Interviewer: What surface of the target does this nanobody cover?

Designer: The target is a putative acyl-CoA N-acyltransferase from Gammaproteobacteria. The binder covers a charged helical face, a neighbouring loop and an aromatic patch reaching onto the strands. All structures and binding effects here are model predictions, not experimental findings.

Interviewer: The target sequence is: MQVSLKPMNEEKFREYLNLAIPTYTKNNIESGRWDENGSLEKSKKEYDHLLPEGLESKNNYLFNVIEHNNNNNVGYIWVKVDSKSAFIYDIGIFEDYRRKGYAKSALNLIEGVVAKLGVTSIGLHVFHQNSGAQDLYNNLGYQVVSHNMCKVIST

The starting nanobody, numbered sequentially rather than by an antibody scheme, is: QVQLQESGGGLVQAGGSLRLSCAASGSISSFSSMDWDRQAPGKQRELVATIFSSGSIVYADSVKGRFTISRDNAKNTVYLQMNSLKPEDTAVYYCNAVKLYAPGNPIDYWGQGTQVTVSS

This is the structural model for those sequences.
Amino acid sequence: MQVSLKPMNEEKFREYLNLAIPTYTKNNIESGRWDENGSLEKSKKEYDHLLPEGLESKNNYLFNVIEHNNNNNVGYIWVKVDSKSAFIYDIGIFEDYRRKGYAKSALNLIEGVVAKLGVTSIGLHVFHQNSGAQDLYNNLGYQVVSHNMCKVIST
Amino acid sequence: QVQLQESGGGLVQAGGSLRLSCAASGSISSFSSMDWDRQAPGKQRELVATIFSSGSIVYADSVKGRFTISRDNAKNTVYLQMNSLKPEDTAVYYCNAVKLYAPGNPIDYWGQGTQVTVSS
Repeated sequence: MQVSLKPMNEEKFREYLNLAIPTYTKNNIESGRWDENGSLEKSKKEYDHLLPEGLESKNNYLFNVIEHNNNNNVGYIWVKVDSKSAFIYDIGIFEDYRRKGYAKSALNLIEGVVAKLGVTSIGLHVFHQNSGAQDLYNNLGYQVVSHNMCKVIST
Repeated sequence: QVQLQESGGGLVQAGGSLRLSCAASGSISSFSSMDWDRQAPGKQRELVATIFSSGSIVYADSVKGRFTISRDNAKNTVYLQMNSLKPEDTAVYYCNAVKLYAPGNPIDYWGQGTQVTVSS
């Protein structure tokens, strides 16, 4: 395996949140879900809700993706386990390490991790616009289970 | 499917007070947050206040010190106490409940809105 999954420490967790929270805020504004007023604070509070005990939050597993040649941290993956199912809350490969198969490897490894916890299904959400990620998940055997659709009504 | 119903809107003179209620058809303790938003004619919808399941609260700057959000889990109701009302508070006020399964996958529930009109 060209990578391994290493549980985040507190330093890496802070680094992750410093990237993830602004990105989440931007996505909610761009989608029209939020206006800019108070959006960053709202995003921080939503992350506090999802991880009330930080890295110690029950059934939440946060990893760095470590490549073997130079031991570089090339990305992250966060999975939530609920009984026999798991859901990938976030996965990313840092820009300088993309297109090297690291995301595929991390997705294969996380299946093994959650299988040892008794999980029999793993799911995720991917935006419609992200065709590259959709192709990756299709090639790994993920199947679409639903669509979340909306229509703007002109005024 | 969760239903939200706002009440308590109306006409009030500047400096007056109103209390809005948002009654949910199901348990509000299951939501990650509940919001009040407002939309004035010709303007975009804007946040007024958010209350999270943790008890944390966020207010828009324009209402800080005048408005108070609160909830009663036993009655499945969220309130907005609006004091020192100004003509610029005139808007339709919407209740929103959020169920957050994952950072990128929220489900929003919206009420139909209640009109607040503040006369000078």

What does the first round's mutation, A102G in CDR3, do?

Designer: Predicted affinity is much higher, and this becomes the working design. Alanine rests against target F87 and Y89, whereas glycine only grazes L50 and Y89, and binder Y101 loses its backbone hydrogen bond to Y89. The contacts don't explain the gain, though glycine may let the loop settle more comfortably.

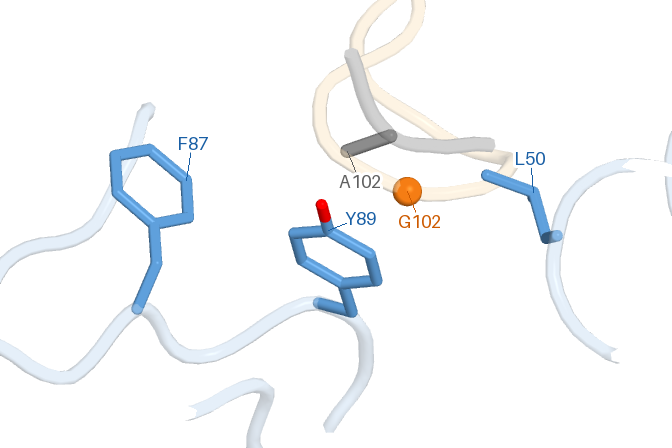
A102G beside target L50, F87 and Y89, with the old side chain gray, the new orange and target residues blue. Here and below, any dashes link polar atoms that lie close in one sampled model; the text goes by what most predictions agree on, which may be fewer bonds.

Interviewer: What about S32Y, in CDR1?

Designer: It is expected to hurt. Serine touches target H49, and tyrosine also reaches E46, but the pose shifts. Binder D35 loses its salt bridge to target K42, and binder L47 its backbone hydrogen bond to target D35. The ring may be too bulky here.

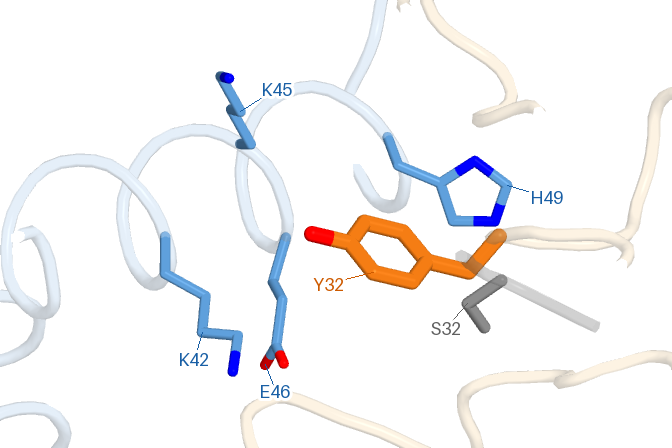
S32Y with target K42, K45, E46 and H49.

Interviewer: And Y101F, in CDR3?

Designer: Predicted affinity hardly moves, so tyrosine stays. Both rings lie against target F87, and phenylalanine also meets H125. The hydroxyl seems dispensable.

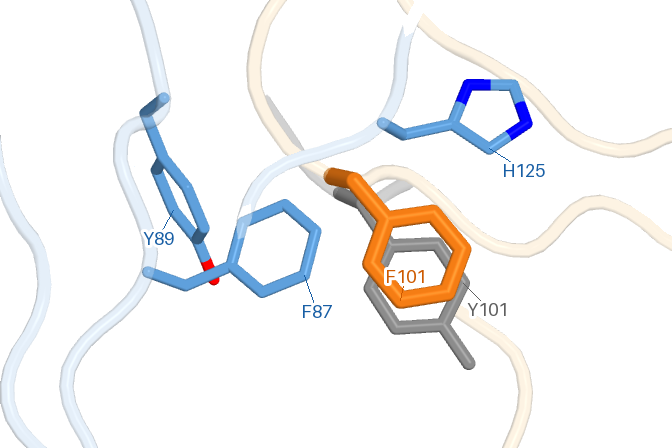
Y101F with target F87, Y89 and H125.

Interviewer: How does N105H, further along that loop, fare?

Designer: The modelled interaction is about the same, and asparagine remains. It leans on target H125, while histidine hydrogen-bonds to that residue's backbone and side chain and touches F127. The new bonds may only repay the cost of shedding water.

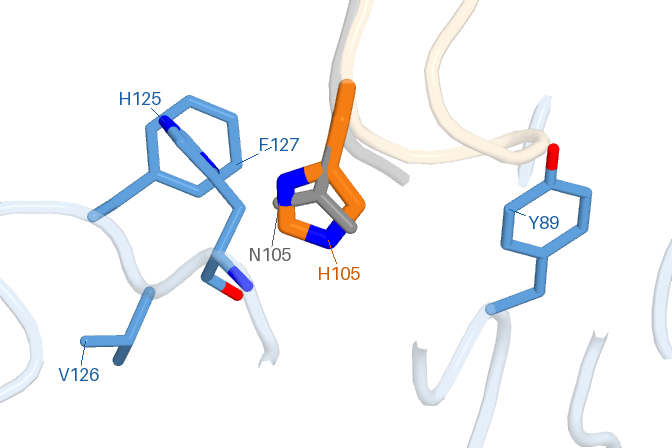
N105H with target Y89, H125, V126 and F127.

Interviewer: Next door, what does P106Y do?

Designer: The modelled interaction gets stronger, and the mutation joins A102G in the working design. Tyrosine keeps proline's contact with target R33 and adds a hydrogen bond to N148, while binder S32 gains one to H49. An aromatic ring is a good partner for arginine, which may contribute.

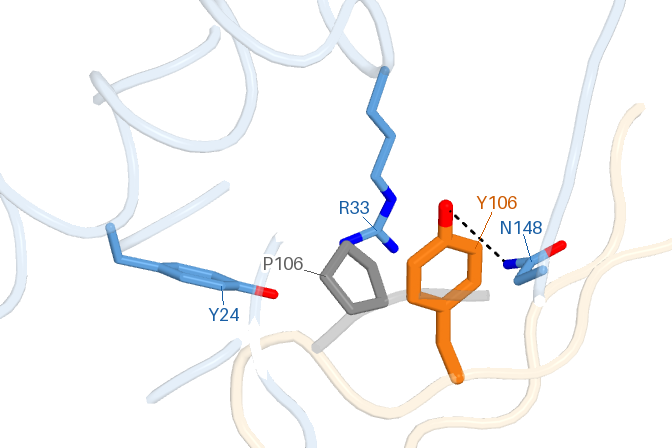
P106Y with target Y24, R33 and N148.

Interviewer: What happens with Y101D?

Designer: It is expected to hurt badly. In the working design, Y101's backbone again hydrogen-bonds to target Y89; with aspartate, no reliable pose emerges. Since phenylalanine is tolerated, I infer that this aromatic neighbourhood suits a ring better than a small, charged group.

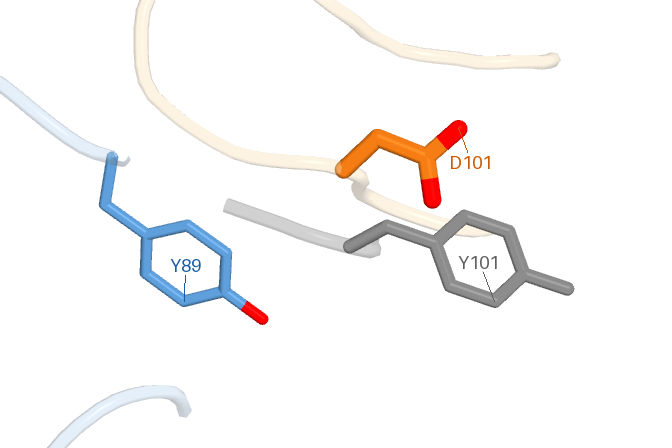
Y101D laid onto the earlier design's pose, with target Y89.

Interviewer: And L100F, also in CDR3?

Designer: Predicted affinity is lower. Leucine sits against target E46 and H49. Phenylalanine adds L50, but binder G104 loses its backbone hydrogen bond to H125, so the larger group may nudge the loop out of place.

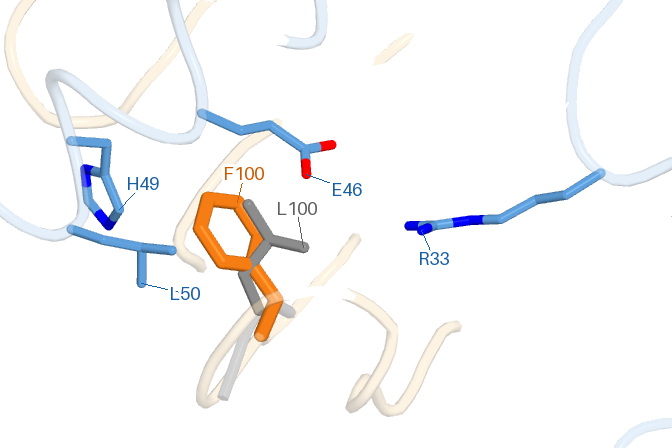
L100F with target R33, E46, H49 and L50.

Interviewer: What does the round with G104N show?

Designer: Little change in predicted affinity, so glycine stays. Its backbone hydrogen-bonds to target Y24 and H125, whereas asparagine just brushes Y24, Y89 and F127. The contacts leave it unclear why losing those bonds costs so little.

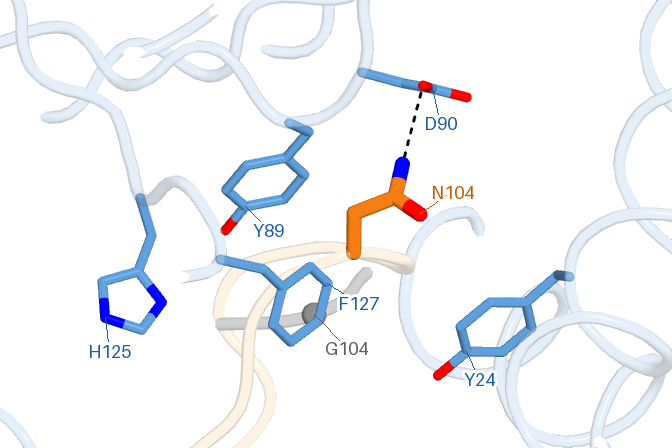
G104N with target Y24, Y89, D90, H125 and F127.

Interviewer: Over in CDR2, what about F52R?

Designer: The modelled interaction gets much weaker. Phenylalanine lies across target K45 and E46, and the arginine variant has no dependable pose. Arginine could in principle pair with glutamate, but it probably trades a useful nonpolar surface for repulsion from target K42 and K45.

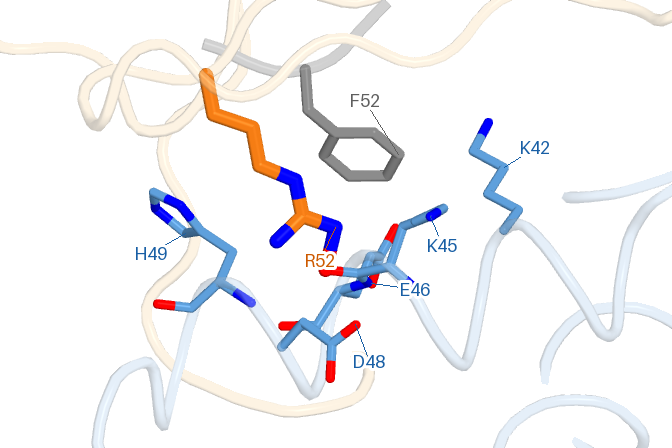
F52R with target K42, K45, E46, D48 and H49.

Interviewer: How does L100G compare?

Designer: It is expected to hurt. Leucine's contacts with target E46 and H49 give way to no consistent contact, and binder S32 lets go of H49. A new salt bridge from binder D108 to R33 evidently doesn't compensate. With phenylalanine also unfavourable, a medium-sized hydrophobic side chain seems the best fit.

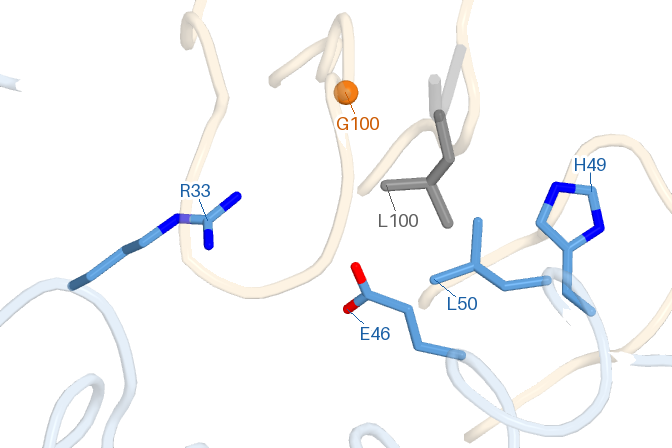
L100G with target R33, E46, H49 and L50.

Interviewer: And G104S?

Designer: Predicted affinity holds level, and the working design is unchanged. Serine keeps the backbone hydrogen bond to target H125 and touches F127, while the bond to Y24 passes to binder P103's backbone. The position apparently has room for small polar side chains.

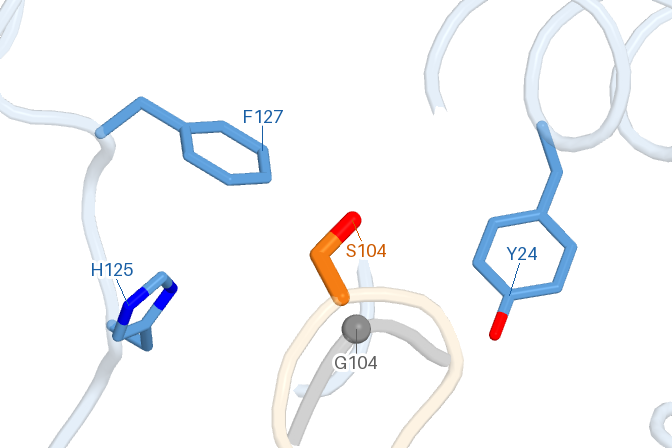
G104S with target Y24, H125 and F127.

Interviewer: What follows from P103E, in the middle of CDR3?

Designer: Predicted affinity is far lower. Proline nestles among target Y24, Y47, L50, W78 and Y89, and with glutamate the binder cannot be placed with confidence. Burying a charge in that hydrophobic pocket is probably costly, and the loop also loses proline's rigidity.

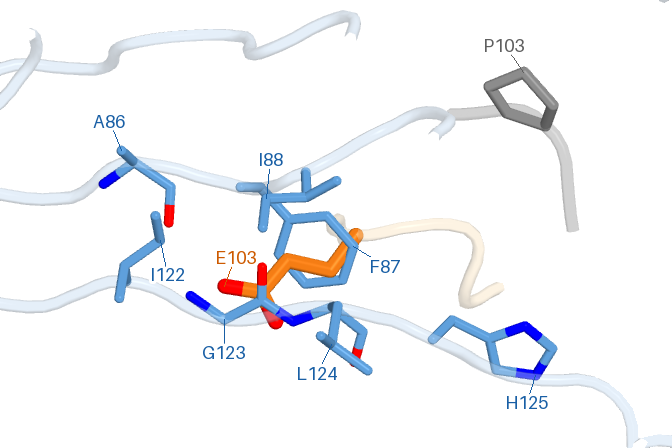
P103E laid onto the earlier design's pose, with target A86, F87, I88 and I122 through H125.

Interviewer: What about N105F?

Designer: It is expected to help, and it enters the working design. Asparagine touches target F87 and H125, yet phenylalanine holds no lasting contact. Binder L100 gains contact with L50, while G104 loses its bond to H125. Any benefit may come indirectly through loop shape; the contacts don't settle it.

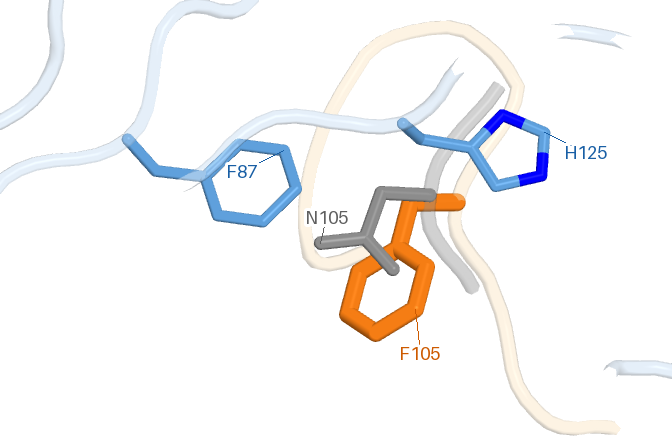
N105F with target F87 and H125.

Interviewer: And S53T, in CDR2?

Designer: The modelled interaction is essentially unchanged, so serine stays. Either residue only skims target H49, which seems to leave the added methyl little to do.

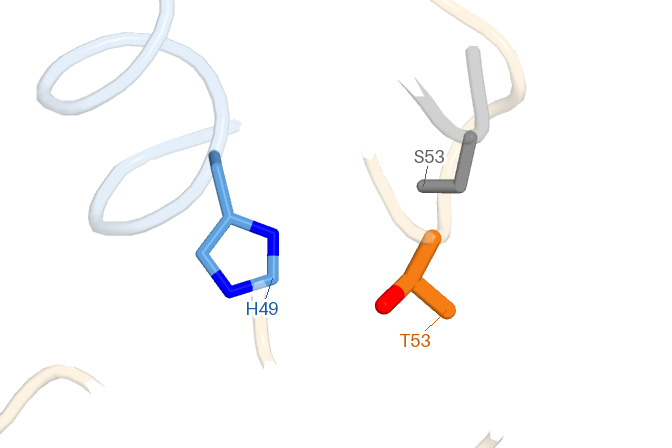
S53T with target H49.

Interviewer: How does F52I turn out?

Designer: Predicted affinity is similar, and phenylalanine is retained. Isoleucine keeps target K45 and exchanges E46 for H49. Binder S32 loses its hydrogen bond to H49, but binder E46 also moves away from the like-charged target D35. Set beside arginine, this suggests nonpolar character matters more than aromaticity.

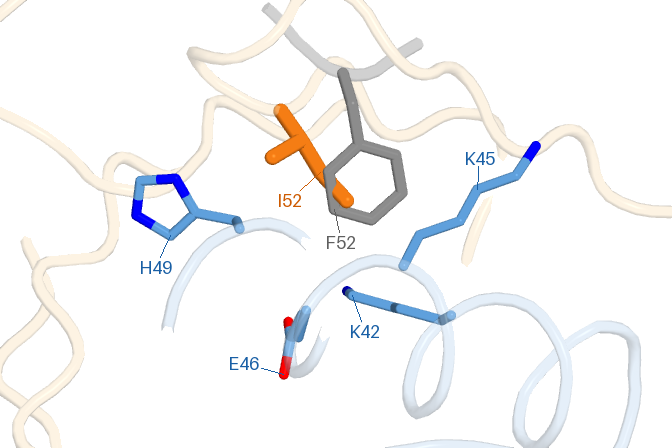
F52I with target K42, K45, E46 and H49.

Interviewer: What does Y106P, restoring the starting residue, do?

Designer: The modelled interaction gets weaker, so tyrosine stays. Both residues touch target R33, and the proline version even gains the salt bridge from binder D108 to R33. Tyrosine's bond to N148 is already absent from the working design, so its advantage may lie in how the ring meets arginine.

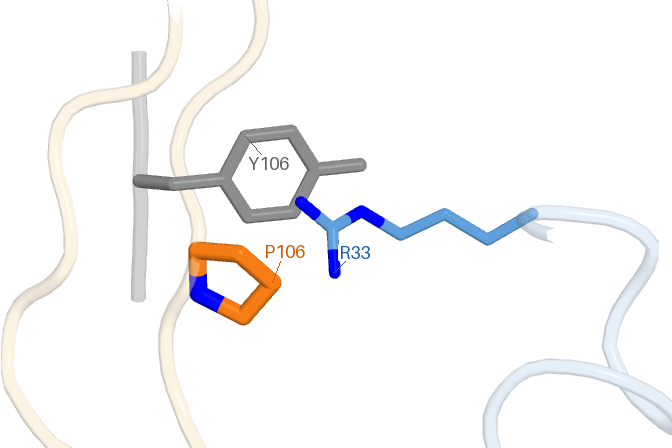
Y106P with target R33.

Interviewer: And V98F, near the base of CDR3?

Designer: It is expected to hurt considerably. Both side chains make only glancing contact with target R33. However, binder R45 loses its hydrogen bond to the backbone of target G32, and binder V58 leaves E41. The added bulk may disturb how the nanobody's body sits.

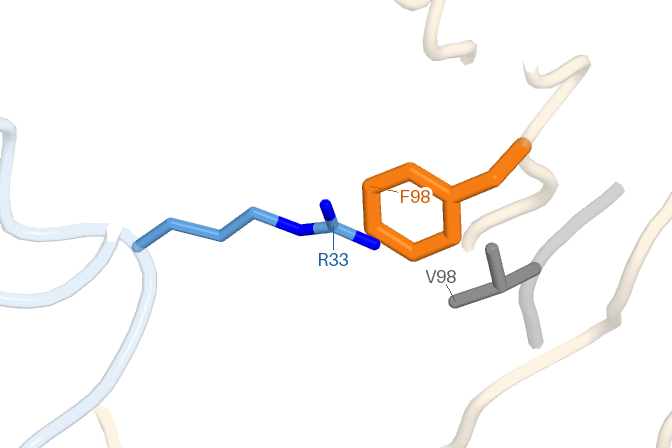
V98F with target R33.

Interviewer: What about S56Y, in CDR2?

Designer: It makes no clear difference to predicted affinity and isn't kept. Tyrosine retains serine's contact with target K45, and both touches and hydrogen-bonds to E41. Meanwhile binder S32 loses its bond to H49, and F52 trades target E46 for K42, so gains and losses may cancel.

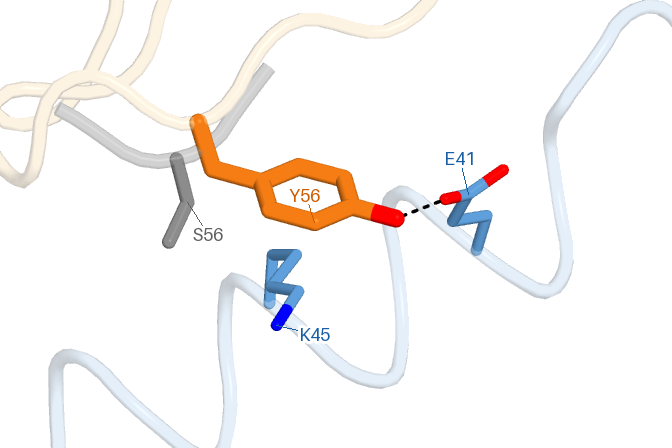
S56Y with target E41 and K45.

Interviewer: Which design comes out best overall?

Designer: The one carrying A102G, N105F and P106Y, all in CDR3. Its predicted affinity is much higher than the starting nanobody's, and its modelled interface is confident.

Its sequence is: QVQLQESGGGLVQAGGSLRLSCAASGSISSFSSMDWDRQAPGKQRELVATIFSSGSIVYADSVKGRFTISRDNAKNTVYLQMNSLKPEDTAVYYCNAVKLYGPGFYIDYWGQGTQVTVSS

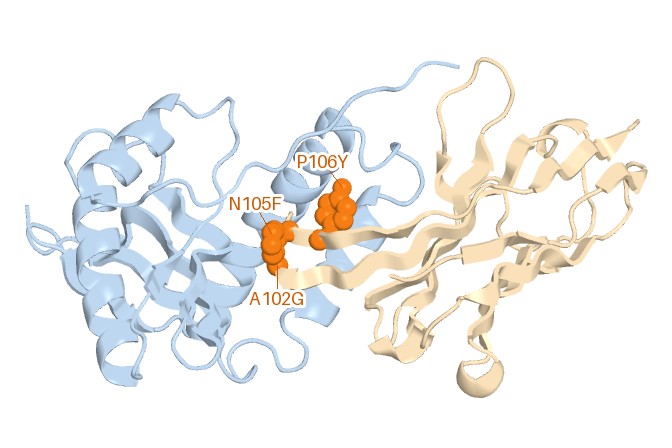
The final complex, with the target pale blue, the binder pale orange and side chains that differ from the start as orange spheres.

Interviewer: So what does this target want from a binder?

Designer: The predictions favor a compact hydrophobic residue, here P103, in the pocket formed by target Y24, L50, W78 and Y89, with nearby backbone hydrogen bonds to Y24 and Y89. Around it, they prefer a ring at binder position 101, glycine at 102, phenylalanine at 105 and tyrosine at 106, against target R33.

Along the helix, they favor leucine at binder position 100, a nonpolar side chain at 52 against target K45, and a small residue at 32 beside H49. Binder D35 pairs with target K42, and framework residues R45 and L47 hold the target's loop. Binder positions 53, 56 and 104 tolerate the substitutions tried.

The things to avoid are acidic residues at 101 and 103, arginine at 52, large rings at 32, 98 and 100, and removing the side chain at 100. Extra contacts alone are no guarantee of higher predicted affinity.